Researcher: The target is retinoic acid receptor responder protein 2 from Elopomorpha: MSCQLLFLLLTVGACVSSTEGRRSYDQLPDRYKKGVDLAREHLLLYGSFPYHLLFVKSLNASAVETGFGGKYIYHNFDLKATTCSNDTVDPDPKRCPFRDDRTLINCAVCYKIFSGKVQKVPMPYVTCAHKPFVTQEQADKRFAQCTKMFERASAYIRTLLQQLFGANSTLAADHAGSQD

The starting nanobody, numbered sequentially, is: QVQLQESGGGLVQAGGSLRLSCAASGRTFSDYSFGWFRQAPGKEREFVATIRSGGGKTYYTDSVKGRFTISRDNAKNTVYLQMNSLKPDDTAVYYCAARNQLTTRIYDQDDYDYWGQGTQVTVSS

This is the structural model for those sequences.
């Protein structure tokens, strides 16, 4: 497809093949793969896309470990549309190359994982949008929602976040939208 | 960006019906999910109903299920809330809201980025 036009637009993710995206996905730690799988399932069920979307790359990922063997995960990543219809059961990247006529889909996910399993409580936060619609304000809101979810789920996690970010509203200052 | 304007509010007797409209201006109406929220005097704004982009799946707060119907007309760039069997407890300012993200937090007003000015609904007994 037209990588020359995409270079002129500085859309680096548009030149990544679906086979390279699959290799990147396979190299993710399992705790982050779970978030990609959640987002793809959510998009399949609710996002009106007639085609499969596959992983391109992570933009940001972090984990906060607890003293009880659990982890709270934040993962921000890009998906890209493929040529495969959404009724394909097992989209193979070699048979489902990326299409170049759609914007990237950017997702942010937050969840608790314990013993390799995503917990239903607190309910995972999954949000996806066409990448051009993700402003800095929206990115800040996404992170703030994750922080609120973790604070509501555990007083221990609130204390840990305060220790990691200091006594003042460092968590809120770094994520100003989260305080309301 | 989208701009929203509600209409259709007014005074109605208990047991009556009212249809609210939310006209959306701006591009890409079909990419947005829409919600109705309401705020009674002295109370917090609360979720009423939402309709997702795309397939238009709908969700309602329990107190309005079976009485209210949210719908959308993509040709007219308009969202509707049909309110039947109205009760005095439905008295509130009703707000239309929009978001362009697919999110698991469909009930949370913080996930809606665009808001109308509101329209008053008053249900008298």
């Amino acid at each position: 497809m037209s990588c020359q036009l995409l270079f002129l637009l500085l859309t680096v993710g548009a030149c990544v093949s679906s086979t390279e995206g699959r290799r990147s996905y396979d190299q993710l730690p399992d705790r982050y793969k779970k978030g990609v799988d959640l987002a793809r399932e959510h998009l399949l069920l609710y996002g009106s896309f007639p085609y499969h979307l596959l992983f391109v790359k992570s933009l940001n990922a972090s984990a906060v470990e607890t003293g009880f063997g659990g982890k709270y995960i934040y993962h921000n990543f890009d998906l890209k549309a493929t040529t495969c219809s959404n009724d394909t059961v097992d989209p193979d990247p070699k048979r489902c190359p990326f299409r170049d006529d759609r914007t990237l889909i950017n997702c942010a996910v937050c969840y608790k994982i314990f013993s390799g399993k995503v917990q239903k409580v607190p309910m995972p936060y999954v949000t996806c949008a066409h990448k051009p619609f993700v402003t800095q304000e929206q990115a800040d809101k996404r992170f703030a929602q994750c922080t609120k979810m973790f604070e509501r789920a555990s007083a221990y996690i609130r204390t840990l976040l305060q220790q990691l970010f200091g006594a003042n509203s460092t968590l809120a200052a770094d994520h100003a939208g989260s305080q309301d | 960006q989208v701009q929203l304007q509600e209409s259709g509010g007014g005074l109605v007797q208990a047991g009556g019906s009212l249809r609210l409209s939310c006209a959306a201006s701006g591009r890409t109406f079909s990419d947005y999910s829409f919600g109705w929220f309401r705020q009674a005097p002295g109370k917090e704004r609360e979720f009423v109903a939402t309709i997702r982009s795309g397939g238009g799946k709908t969700y309602y707060t329990d107190s309005v299920k079976g009485r209210f119907t949210i719908s959308r007309d993509n040709a007219k760039n308009t969202v509707y809330l049909q309110m039947n069997s109205l009760k005095p407890d439905d008295t509130a300012v009703y707000y239309c809201a929009a978001r362009n993200q697919l999110t698991t937090r469909i009930y949370d007003q913080d996930d809606y980025d665009y808001w109308g000015q509101g329209t008053q609904v008053t249900v008298s007994s």

Modeller: All structures and binding outcomes here are predicted, not measured.

Researcher: In the binder's CDR3, D110 forms a salt bridge with target K148, and D111 grazes target Y125 and Q145. What does D110L+D111A do to binding?

Modeller: It greatly impairs predicted binding, leaving no reliable pose. Removing both charges, and with them the salt bridge, may be responsible.

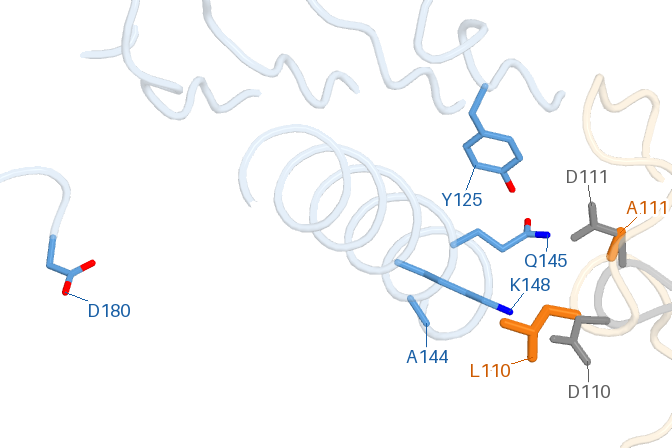
D110L+D111A near target Y125, Q145 and K148, with old side chains gray, new ones orange and target residues blue. The close-ups each come from a single predicted structure, whose polar contacts are dashed; the text counts only contacts that most of the models share.

Researcher: Binder T104 rests against target H42 and V126 and hydrogen-bonds to the P124 and V126 backbone. Will T104I+D111E engage the target more strongly?

Modeller: No, far less strongly in the prediction, with no dependable placement. Isoleucine lacks threonine's hydrogen-bonding hydroxyl, though either substitution could be responsible.

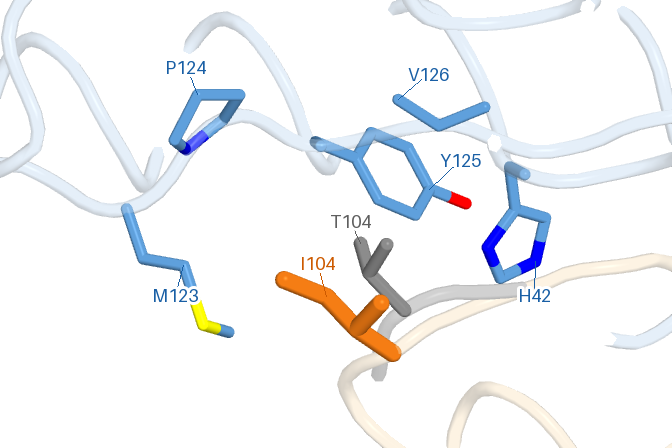
T104I overlaid on the parent's pose, near target H42, P124 and V126.

Researcher: Binder S53, in CDR2, brushes target S48, while D108 in CDR3 brushes target Q145. Is S53I+D108E a gain-of-affinity change?

Modeller: No, it reduces predicted affinity. I53 still brushes S48, and E108 has no stable partner. These marginal contacts hardly explain the decline.

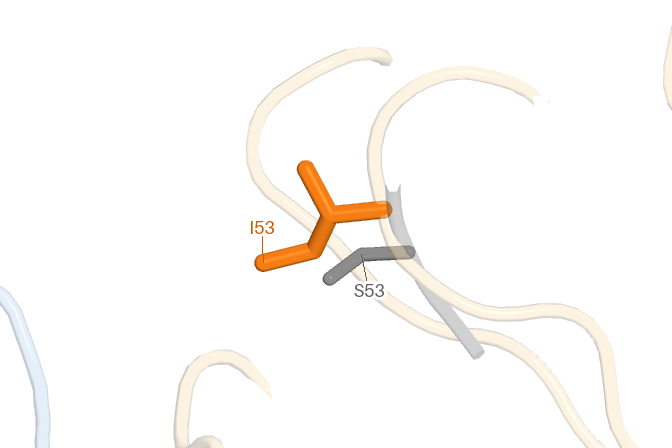
The binder's S53I substitution.

Researcher: Binder Q101 hydrogen-bonds to target T127 and R142 and lies against A129 and Q138. Does Q101N+T104S sacrifice binding strength?

Modeller: Yes, much of the predicted strength goes, and the pose becomes uncertain. Asparagine may be too short for those bonds, while serine loses a methyl group useful for packing.

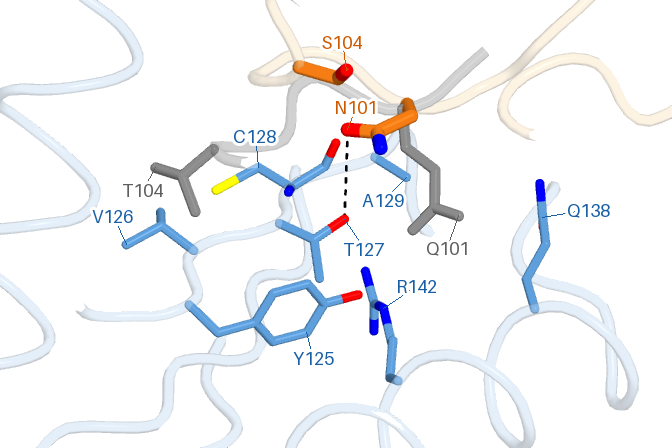
Q101N+T104S beside target V126, T127, Q138 and R142.

Researcher: Binder D113 hydrogen-bonds to target Q138 and pairs with K141. How would binding shift with D111S+D113E?

Modeller: It would likely weaken sharply; no trustworthy pose emerges. The longer glutamate may fit poorly against that target helix, but its effect isn't separable from D111S.

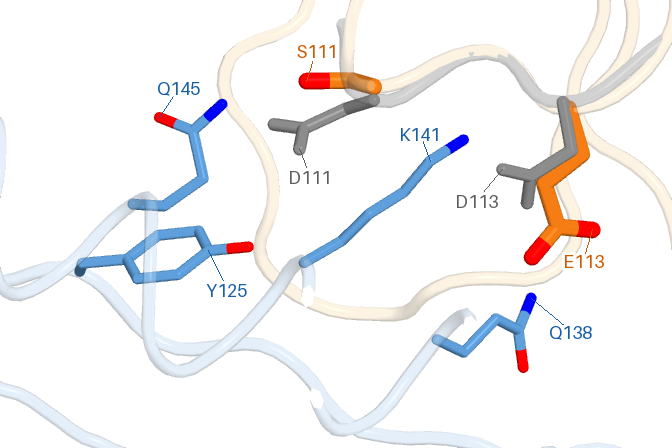
D111S+D113E overlaid on the parent's pose, near target Y125, Q138, K141 and Q145.

Researcher: Binder D31, in CDR1, skims target F133, and D111 only grazes its neighbours. Does D31T+D111E disrupt association?

Modeller: No, predicted association is promoted, and this design becomes the parent. E111 hydrogen-bonds to target Y125 and Q145 and leans on Y125. T31 has no lasting contact, and binder N100 stops packing against F133. Glutamate's extra reach probably helps, which suggests T104I caused the earlier setback.

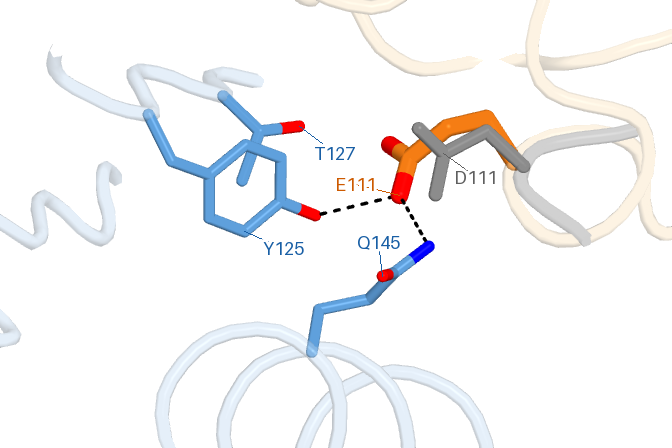
D111E with target Y125, T127 and Q145.

Researcher: Binder Q101 still contacts target T127, A129 and R142, while L102's backbone bonds to target H42 and C128. What does Q101W+L102V do to binding?

Modeller: It enhances predicted binding, and both substitutions carry forward. W101 spreads across target T127, C128, A129, V134, Q138 and R142. V102 keeps the C128 bond and nestles against target L43, Y46 and G47. Binder E111 and D113 gain salt bridges to R142, and E111 trades its Q145 bond for T127. Broader nonpolar packing and charge pairing plausibly work together.

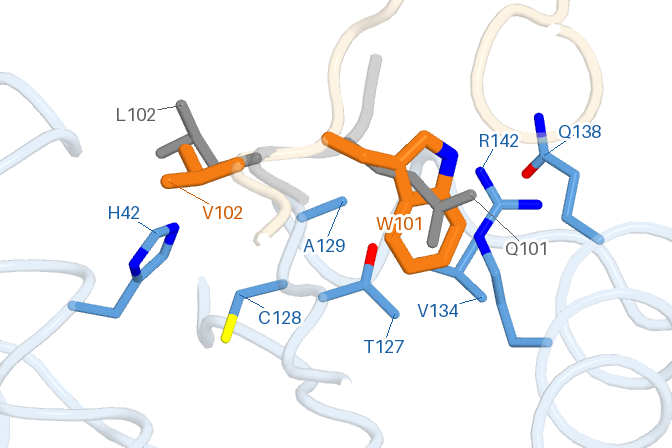
Q101W+L102V among target T127, C128, V134, Q138 and R142.

Researcher: Given that packing by W101 and V102, will W101E+V102L engage the target more strongly?

Modeller: No, it is predicted to bind less strongly. E101 bonds to target T127 and pairs with R142, but binder E111 loses both partners. L102 still packs against target L43 and Y46, so losing the large ring is the likelier cause.

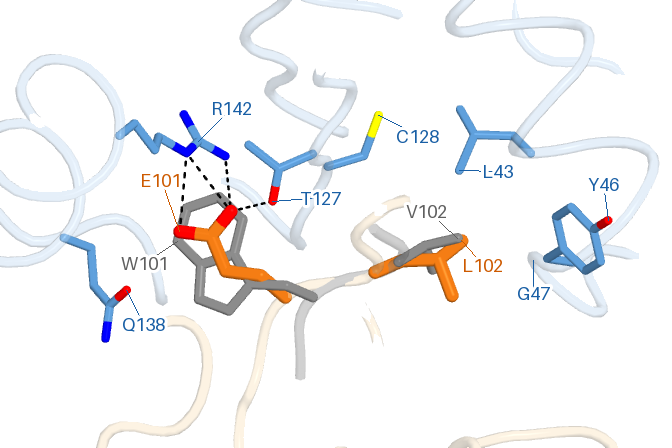
W101E+V102L near target L43, Y46, T127 and R142.

Researcher: Binder S53 and D108 still just reach target S48 and Q145, respectively. Does S53A+D108N gain affinity?

Modeller: No, computed affinity falls steeply. Both replacements keep those faint contacts, which leaves the loss unexplained.

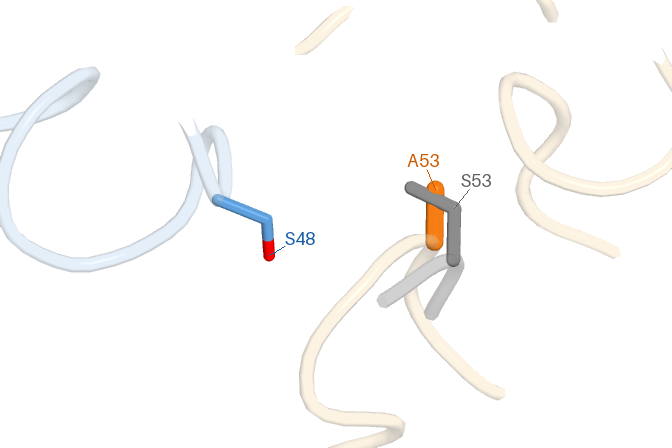
S53A beside target S48.

Researcher: Binder T103 sits against target T127, and its backbone bonds to H42. Does S53H+T103F sacrifice strength?

Modeller: Yes, modelled strength drops heavily, with no convincing pose. Phenylalanine may crowd the target strand, although the histidine could also contribute.

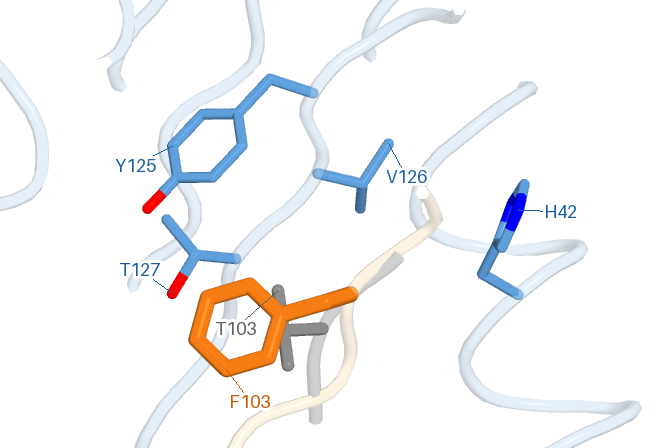
T103F near target H42, V126 and T127.

Researcher: Binder T104 holds the target backbone at P124 and V126, while R105 lies on target Y125 and bonds to Q145. How would T104M+R105K shift binding?

Modeller: It is expected to weaken greatly, and placement is unresolved. Lysine keeps the charge, so the missing threonine hydroxyl or arginine's flat guanidinium group may matter.

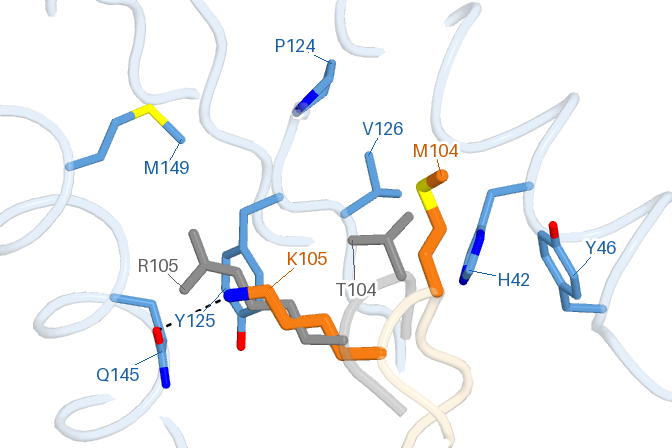
T104M+R105K with target P124, Y125, V126 and Q145.

Researcher: Binder G54 skims target S48, and W101 spans the target's T127 strand and Q138 helix. Does G54L+W101Y disrupt association?

Modeller: Yes, severely, according to the prediction. L54's backbone bonds to S48, but Y101 packs only against target A129, and binder E111 loses T127 and R142. Tyrosine's smaller ring probably fills this space less well.

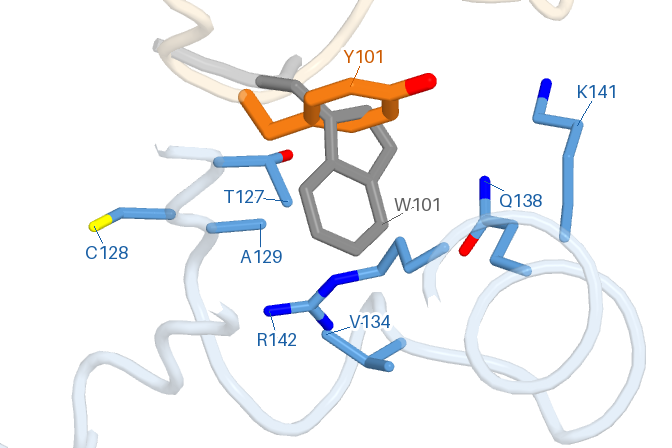
W101Y among target T127, A129, V134, Q138 and R142.

Researcher: Binder D110 now hydrogen-bonds to target Q145, and T103 adjoins target T127. What does T103E+D110L do to binding?

Modeller: It badly impairs computed binding, and no credible pose remains. Burying a charge beside the strand or removing the Q145 bond could each be costly.

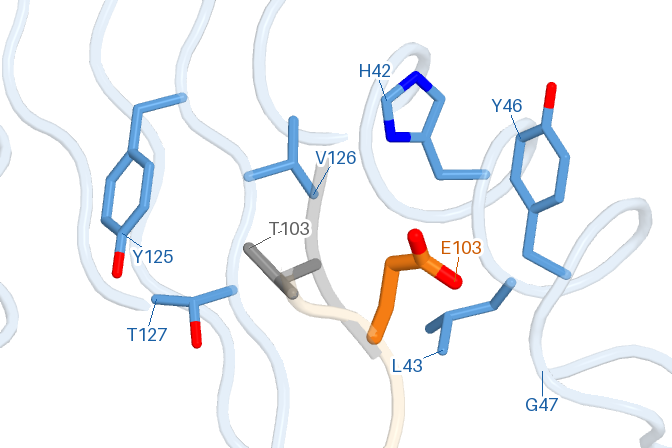
T103E near target H42, Y46 and T127.

Researcher: Binder D113 contacts target Q138 and forms salt bridges with K141 and R142. Will D110T+D113N engage more strongly?

Modeller: No, predicted engagement is much weaker. T110 preserves the bond to target Q145, but N113 has no steady partner, binder E111 loses R142, and W101 loses some packing. That points toward the lost charge at 113.

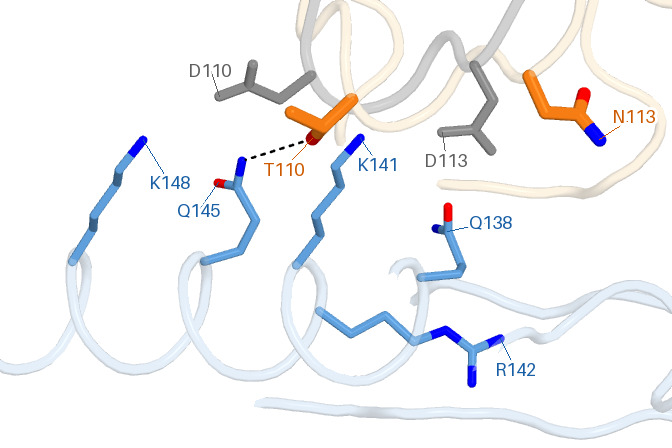
D110T+D113N facing target Q138, K141, R142 and Q145.

Researcher: Binder V102 and T103 make backbone bonds to target C128 and H42, respectively. Is V102Y+T103V a gain-of-affinity change?

Modeller: No, modelled affinity drops sharply. The binder adopts another pose, with Y102 against target I105, A129 and H130, and V103 grazing target Y46 and G47. Tyrosine may be too bulky for the original site.

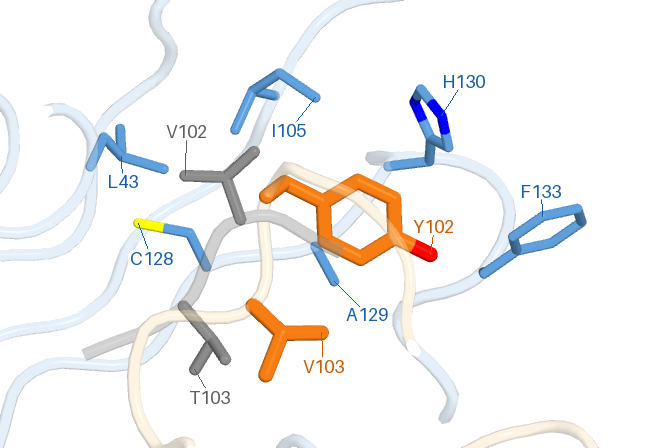
V102Y+T103V near target I105, A129 and H130, with the parent overlaid on the new pose.

Researcher: Binder Y59, in CDR2, lightly touches target Y46, and T103 has its backbone bond to H42. Does Y59F+T103P sacrifice strength?

Modeller: Yes, a large loss is predicted, without a reliable pose. Proline lacks an amide hydrogen and restricts the backbone, so it may upset pairing with the target strand.

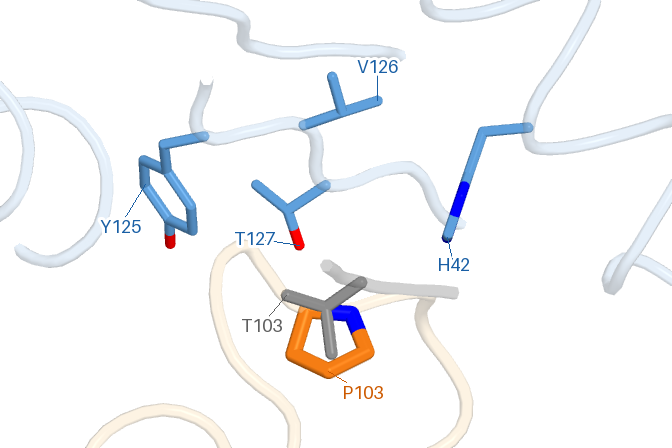
T103P overlaid on the parent's pose, near target H42, V126 and T127.

Researcher: With binder T103 against target T127 and D108 barely reaching target Q145, how would T103S+D108E shift binding?

Modeller: It would likely weaken greatly. S103 still meets T127, but E108 has no persistent contact, and binder E111 loses target T127 and R142. Threonine's branching may brace the loop, though D108E also appears in an earlier weaker design.

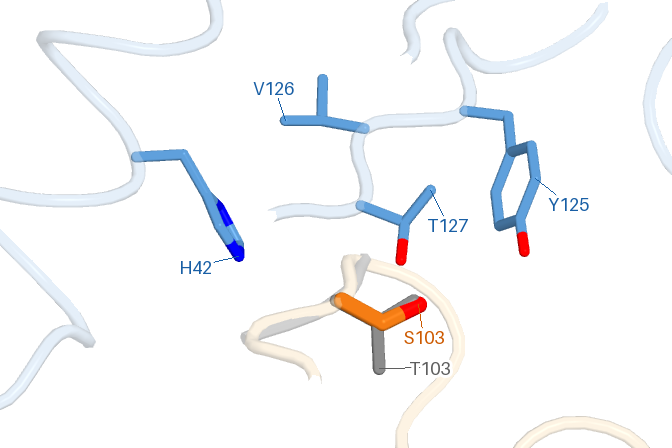
T103S beside target H42, V126 and T127.

Researcher: Binder Y32, in CDR1, has no stable target contact, and N100 skims target C128, A129 and F133. Does Y32F+N100G disrupt association?

Modeller: No, predicted association improves, and both substitutions stay. F32 has no steady contact, and G100 only grazes C128 and A129. Elsewhere, binder R27 settles against F133, Y114 replaces D113 in bonding to target Q138, and E111 adds a backbone bond to R142, while T104 loses its P124 bond. Glycine may let the loop readjust, but neither substitution is isolated.

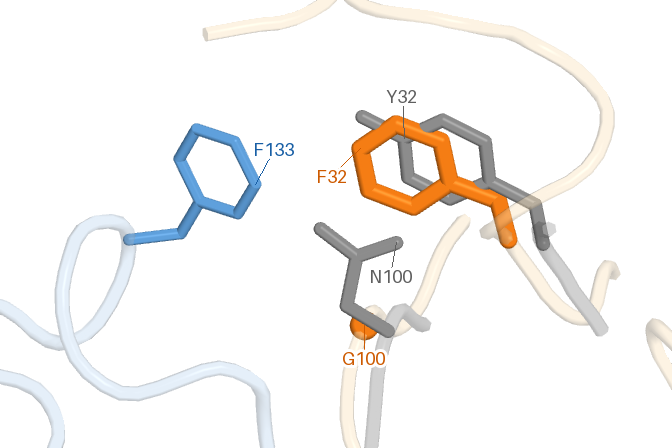
Y32F+N100G with target F133.

Researcher: Which design is best overall?

Modeller: D31T+Y32F+N100G+Q101W+L102V+D111E, predicted to bind far better than the start, has this sequence: QVQLQESGGGLVQAGGSLRLSCAASGRTFSTFSFGWFRQAPGKEREFVATIRSGGGKTYYTDSVKGRFTISRDNAKNTVYLQMNSLKPDDTAVYYCAARGWVTTRIYDQDEYDYWGQGTQVTVSS

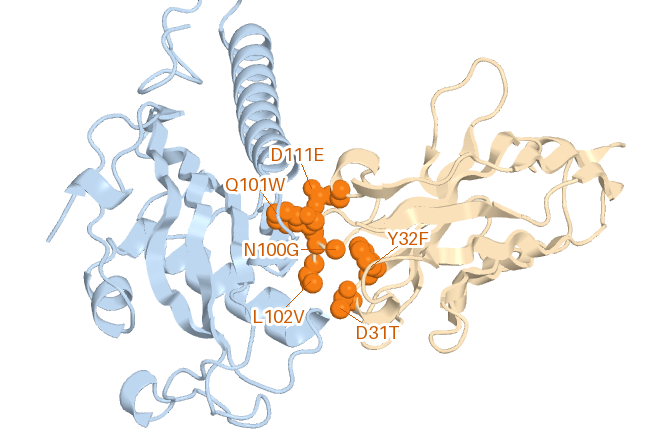
The final complex, with the target pale blue, the binder pale orange and substituted side chains as orange spheres.

Researcher: What does this target want from a binder?

Modeller: The predictions favor a CDR3 that pairs its backbone with the target strand at V126 and C128. On the binder, they prefer a broad tryptophan ring at 101, compact nonpolar valine at 102, threonines at 103 and 104, and possibly flexibility at 100. Binder R105 and D110 supply hydrogen bonds to target Q145. A long acidic side chain at 111 reaches target Y125, T127 and R142, while aspartate at 113 pairs with target K141 and R142.

They argue against shrinking 101, placing bulky residues at 102–104 or proline at 103, and neutralizing 113. Designs altering S53 or D108 also fare worse despite minimal contact. Because substitutions come in pairs, each single-position preference remains an inference.